Biochemist: A phenylalanine in a loop, at a site rich in lysine and arginine, catches my eye on this target, Protein LURP-one-related 7 from Arabidopsis thaliana.

The target sequence is: MADSETPYHPDPEDLRRIPVDLFASKKLPGLSSGDLGFADSSEHLVFILRKSSSSLKSLLDSSGVPLFSISRLHNGVWELHKGDVEKRKDLVLTVKRTSKRFSKTESEVSFAGESSENLVIKGVPFQKSCTIYSQDSIVAQTSLMYKLRQIYVGRSKFRLTIFPGSIDHSLVVAMVAIFLQG

The starting nanobody is: ELQLVESGGGLVQAGGSLTVSCAASGFTFDDYAMGWSRQAPGKERELVAGITSGGSTYYADTVKGRFTISRDNAKNTLYLQMNSLKPEDTAMYYCAADQLWGSDYSEFDYWGQGTQVTVSG

The predicted pose of the binder on its target:
């Protein structure tokens, strides 16, 4: 690793050009039954998706502090709100399915408030297939992980790769969580 | 206590149609991914169709275009409409549920007892 003690001072954005992998699983160290965990490559929890009530889910940080609440409206639109499910604050984004053909689904993410470009999510939710686009650029993409044949563990596992960009990783995880349920 | 009870199986002639149903109780049905798996004698269990809590569907290649999975959240019931049945569709059909997701037969936590579908001719 290059030492930054020299006169060279890398731009913080350059340090963020490396893709980040998160690994989603129902069975991770420190994860409660019923939760879906997103862990780094060392299996340390980074985010937790937890069912809060029949129609509500919470995205939590590794310490269990609520980051966002996820809800599905009667019309099938999903909302992401900042904070705890019991005291929801600002609307952050909505996700709406725009196309469904056989197993393939497309959804549009609309951010609340100021003008911002919508994102498009494409994939096959049931197969944990999900790619998030900002126009022609890929923001994040899931990939399935193979299981060893003689180890039939009843757990789900997939990898989420978040490419360098301006979108906060917790928002990417929330969008993936929404799309794979819808 | 979570329960899944299948019904509607029976004997049907090749080329015919049949609907099997799965009544669910003991959980918030709307929140679960649901699926149908089948197992013929001497063969491995196979996921034939799945549906997410939000209604996105999946079909195995062997049944695409012939089978339709659906759910009625008001009645807590999962359906599989099977058209253009073939003798190779003969199997025990199992209803399955998973709390967040399900994309592979091995990933469902809860199973019903099964209902037999037999396609003759």

Structural biologist: That is the target's Phe126, numbering each chain sequentially, with no antibody scheme. All structures and outcomes here are computed predictions, and real binding may differ.

Biochemist: The first trial is S53E, in CDR2. How does it compare with the parent sequence, meaning the best design so far?

Structural biologist: Predicted affinity is about level, so the edit is dropped. Ser53 hydrogen-bonds with the target's Arg72 and Gln181. Glu53 forms salt bridges to target Lys57 and Arg72 and rests against Trp78. The charges match, but the cost of stripping water from them may cancel the benefit.

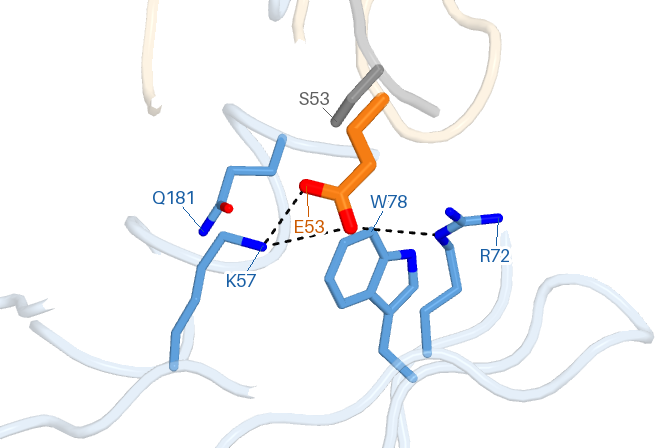
S53E beside target Lys57, Arg72, Trp78 and Gln181, with the old side chain gray, the new one orange and target residues blue. Throughout, dashed lines are the polar contacts of just the one model drawn; the text goes by what most predictions agree on, which may be fewer bonds.

Biochemist: What about L100W and D104Y, both in CDR3?

Structural biologist: Predicted affinity rises, and this becomes the parent sequence. Leu100 touches only the target's Leu36, whereas Trp100 spreads over Leu36, Leu49, Lys51 and their neighbours and hydrogen-bonds to the Gly34 backbone. A broad indole suits both leucines and the aliphatic stems of lysines. Tyr104 also reaches target Gln127, where Asp104 has no lasting partner. The tryptophan looks influential, but the trial does not separate the edits.

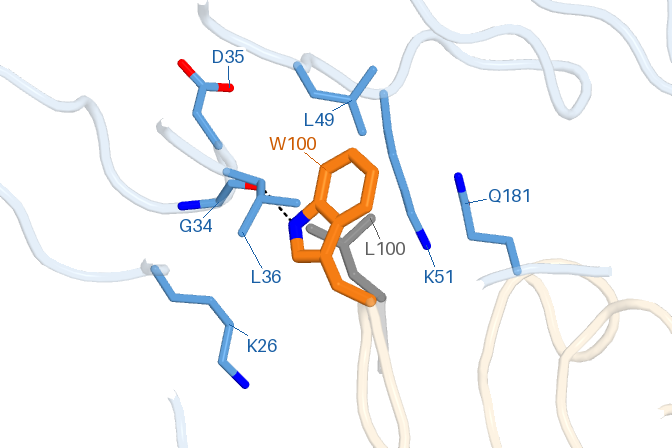
L100W among target Lys26, Gly34, Asp35, Leu36, Leu49, Lys51 and Gln181.

Biochemist: And S53E together with E107D in CDR3?

Structural biologist: The pair is predicted to be harmless, with no real gain, and is not kept. Glu53 again pairs with target Lys57 and Arg72. Asp107 retains the glutamate's hydrogen bond to the target's Ser156 backbone and adds a salt bridge to Arg155. However, binder Asp31 loses its bridge to Lys57, so the acids may partly be trading partners.

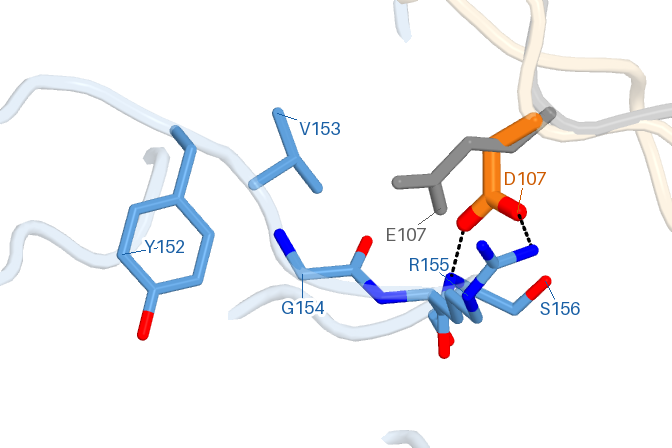
E107D alongside the target stretch from Tyr152 to Ser156.

Biochemist: How do D30E in CDR1 and S103E in CDR3 fare?

Structural biologist: They finish about even in the prediction, and the parent sequence stands. Both original residues only graze the target. Glu30 bonds to target Arg72 through its backbone, while Glu103 engages target Lys128 and Ser156. Binder Asp31 gives up bonds to target Lys51 and Lys57, possibly offsetting those gains.

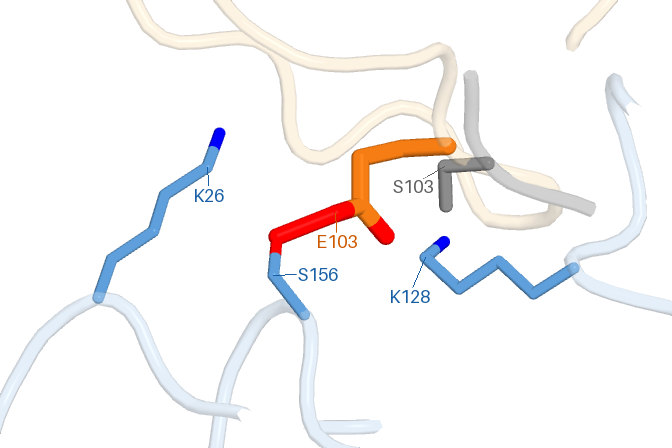
S103E with target Lys26, Lys128 and Ser156.

Biochemist: What happens with S53E, Y58W, W101F and Y104W at once?

Structural biologist: The modelled interface improves, and all four are carried forward. In CDR3, Phe101 keeps the tryptophan's contacts with target Leu36 and Phe158, leaves several polar residues, and meets the helix bearing Ala177, Leu180 and Gln181. The smaller, nonpolar ring may fit that largely hydrophobic patch better. Trp104 hydrogen-bonds to target Gln127, which the tyrosine only leans on, and reaches Leu144.

In CDR2, Trp58 covers the target's Phe126 and Gln127 as the tyrosine does, and extends to the target's Ser103. Glu53 makes its familiar salt bridges. No single edit can take the credit.

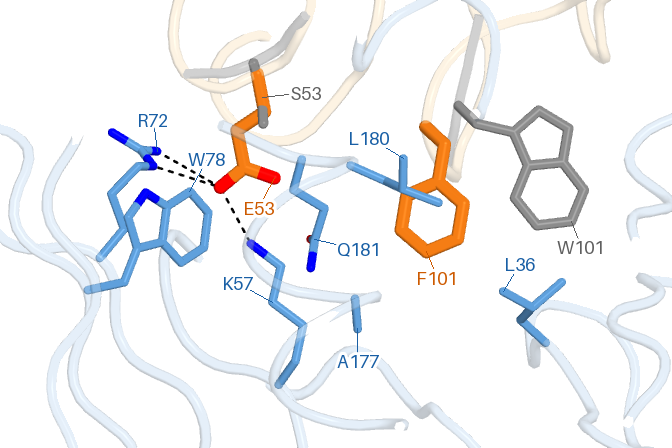
W101F and S53E with target Leu36, Lys57, Arg72, Trp78, Ala177, Leu180 and Gln181.

Biochemist: What do G35A in CDR1, W58Y and S103E do?

Structural biologist: Predicted affinity falls, so they are discarded. Ala35 brushes target Phe126, where glycine has no stable contact. Tyr58 loses the ring contact with the target's Ser103, and the binder's Glu103 pairs with target Lys128. Elsewhere, binder Gly54 loses its hydrogen bond to target Arg97. These mixed changes do not identify a culprit.

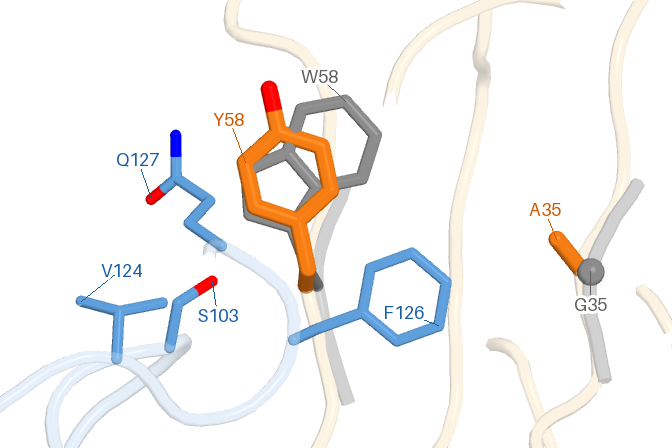
W58Y and G35A near target Ser103, Val124, Phe126 and Gln127.

Biochemist: Suppose W58Y comes with the framework edit K64R.

Structural biologist: Predicted affinity hardly moves, and neither is retained. Tyr58 still covers target Phe126 and Gln127. Arg64, unlike the lysine, hydrogen-bonds to the target's Ser103, which the smaller ring no longer reaches. Tyrosine seems adequate in this setting.

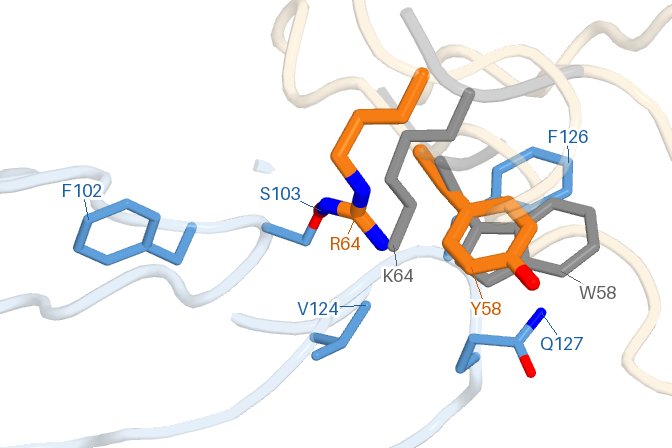
W58Y and K64R with target Phe102, Ser103, Val124, Phe126 and Gln127.

Biochemist: And F27R in CDR1, with G35A and W58Y?

Structural biologist: That trial roughly ties in the prediction, leaving the parent sequence in place. Neither residue at binder position 27 holds the target, while Ala35 and Tyr58 both lie against target Phe126. So G35A with W58Y is not always predicted to be harmful. That casts some suspicion on S103E in the earlier combination, without isolating it.

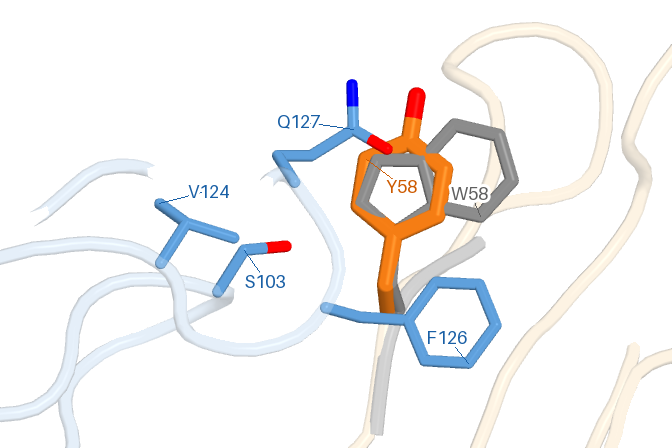
W58Y facing target Ser103, Val124, Phe126 and Gln127.

Biochemist: What if S106G in CDR3 joins W58Y and K64R?

Structural biologist: The modelled interface is about as good as before, and nothing is adopted. Tyr58 makes its usual contacts, and Arg64 now lies against target Phe102. Binder position 106 has no steady partner as serine or glycine, which fits its apparent indifference here.

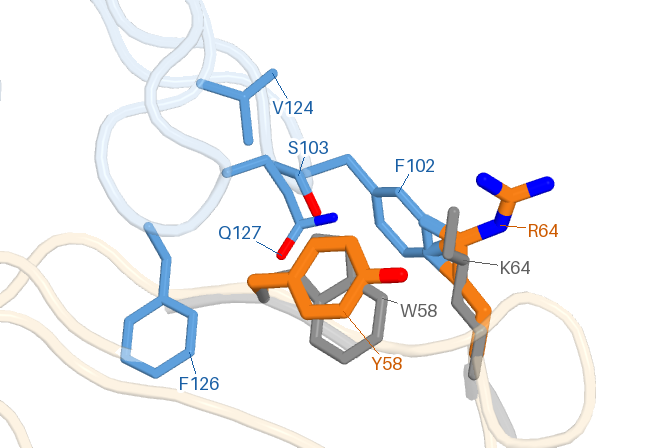
W58Y and K64R beside target Phe102, Ser103, Phe126 and Gln127.

Biochemist: How about S103E, Y105S and E107D, all in CDR3?

Structural biologist: Together they are predicted to be neutral and are left behind. Glu103 finds a salt bridge with target Lys157, Ser105 gives up the tyrosine's contact with target Tyr146, and either acid at 107 merely skims the surface. Binder Glu53 loses its bridge to target Arg72, so a new charge pair again accompanies a loss elsewhere.

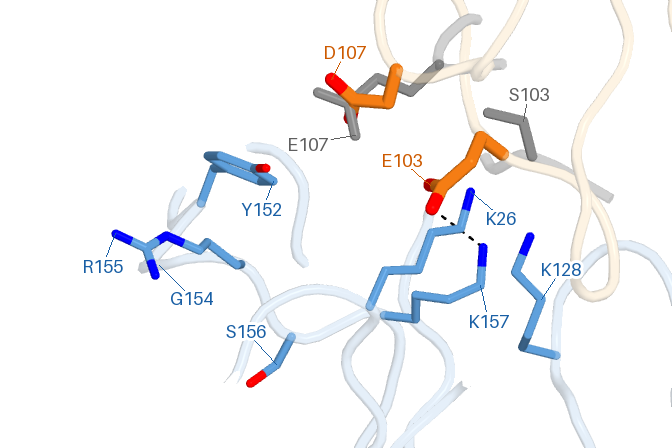
S103E and E107D with target Lys128, Tyr152, Arg155, Ser156 and Lys157.

Biochemist: What comes of G35A, Y105S and S106G?

Structural biologist: This design comes out slightly ahead in the prediction and becomes the parent sequence. Direct contacts explain little: Ala35 grazes target Phe126, Ser105 lets go of target Tyr146, and Gly106 has no regular partner. However, binder Ser103 gains a backbone hydrogen bond with target Phe126, and binder Trp58 bonds to target Gln127. Smaller residues may let CDR3 settle differently.

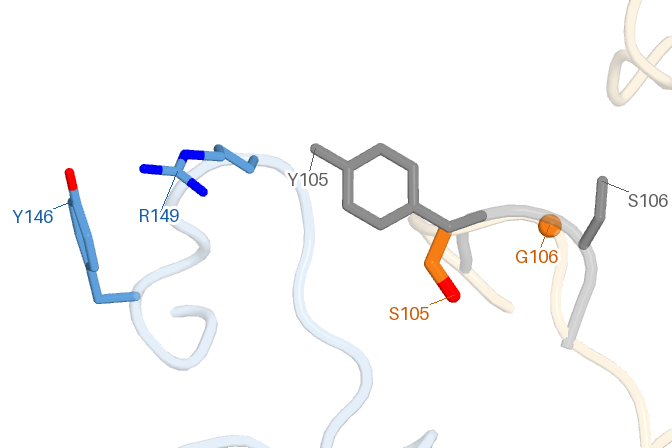
Y105S and S106G with target Tyr146 and Arg149.

Biochemist: And S56N and W58Q in CDR2, with Q99Y in CDR3?

Structural biologist: Predicted affinity holds steady, so the parent sequence stays. Ser56 contacts target Arg97, Pro125 and Gly182, whereas Asn56 lies along Arg97 and bonds to Lys100 and Thr105. Gln58 loses target Gln127. Tyr99 keeps the backbone bond to target Lys51 and adds packing there and at Gly34. Lost contacts at binder Thr52 and Glu53 may balance the gains.

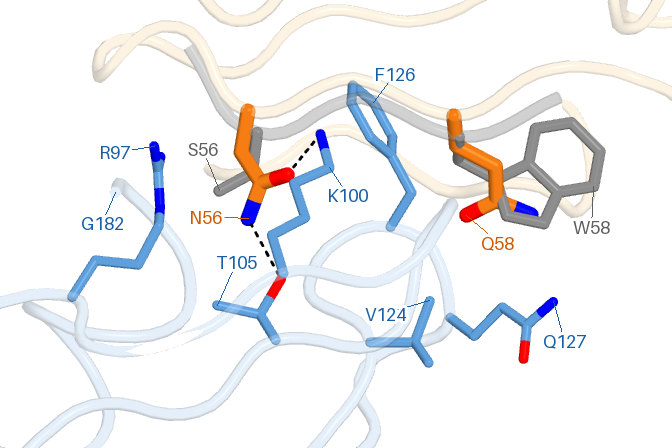
S56N and W58Q among target Arg97, Lys100, Thr105, Phe126, Gln127 and Gly182.

Biochemist: What is the result of F27R, S103E and E107D?

Structural biologist: The modelled interface deteriorates slightly, and the edits are dropped. Arg27 remains unengaged. Glu103 meets target Arg155 and Ser156, and Asp107 turns a glancing contact with Arg155 into a salt bridge. But binder position 103 loses its backbone bond with target Phe126, and Trp58 its bond to target Gln127. The new contacts may not repay a looser hold on that loop.

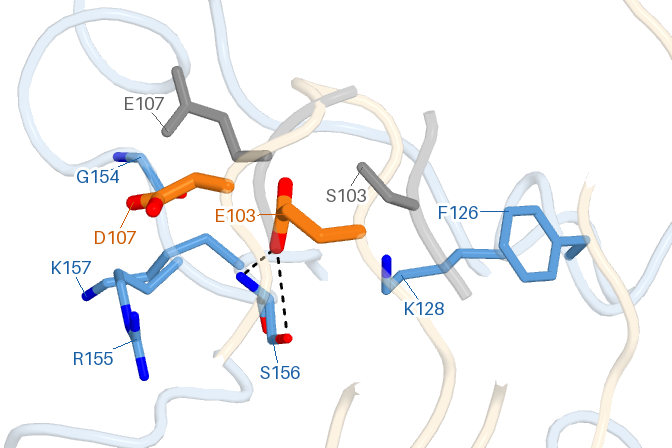
S103E and E107D with target Phe126, Lys128 and Gly154 through Lys157.

Biochemist: What does W58H do alone?

Structural biologist: It is predicted to be harmless, but does not displace the parent sequence. His58 trades the tryptophan's contact with target Phe126 for Val124 and hydrogen-bonds to the target's Ser103 and Gln127. Polar bonding may compensate for the smaller ring.

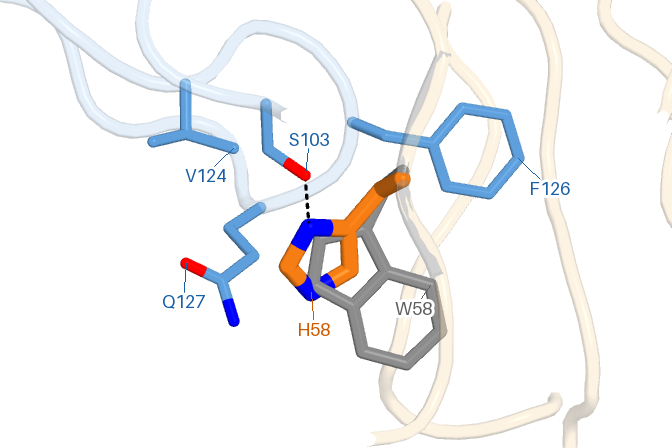
W58H beside target Ser103, Val124, Phe126 and Gln127.

Biochemist: Which design is best overall?

Structural biologist: The one carrying G35A, S53E, Y58W, L100W, W101F, D104W, Y105S and S106G. It comes out far ahead of the start in the prediction, with a confidently modelled interface.

Its sequence is: ELQLVESGGGLVQAGGSLTVSCAASGFTFDDYAMAWSRQAPGKERELVAGITEGGSTWYADTVKGRFTISRDNAKNTLYLQMNSLKPEDTAMYYCAADQWFGSWSGEFDYWGQGTQVTVSG

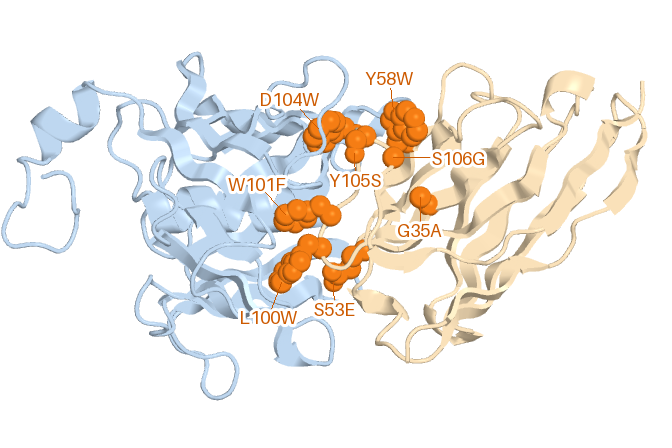
The whole final complex, with the target pale blue, the binder pale orange and side chains that differ from the start as orange spheres.

Biochemist: So what does this target want from a binder?

Structural biologist: The predictions favor aromatic residues in CDR3, although these arrive in groups: Trp100 over the target's Leu36 and Leu49, Phe101 against its Phe158 and the nearby helix, and Trp104 on its Leu144. Target Phe126 is held by binder Thr52, Trp58, Phe108 and the Ser103 backbone. Position 58 is tolerant, accepting histidine and, in most combinations tried, tyrosine. Small residues at binder positions 105 and 106, together with Ala35, are mildly favored.

Around that core, binder Asp31 and Glu53 meet target Lys57, Glu53 also meets Arg72, and binder Asp98 and Asp109 pair with target Lys26. The predictions argue against adding acids just to collect salt bridges. S53E alone is neutral, no design with S103E or E107D comes out ahead, and both that fall behind contain S103E.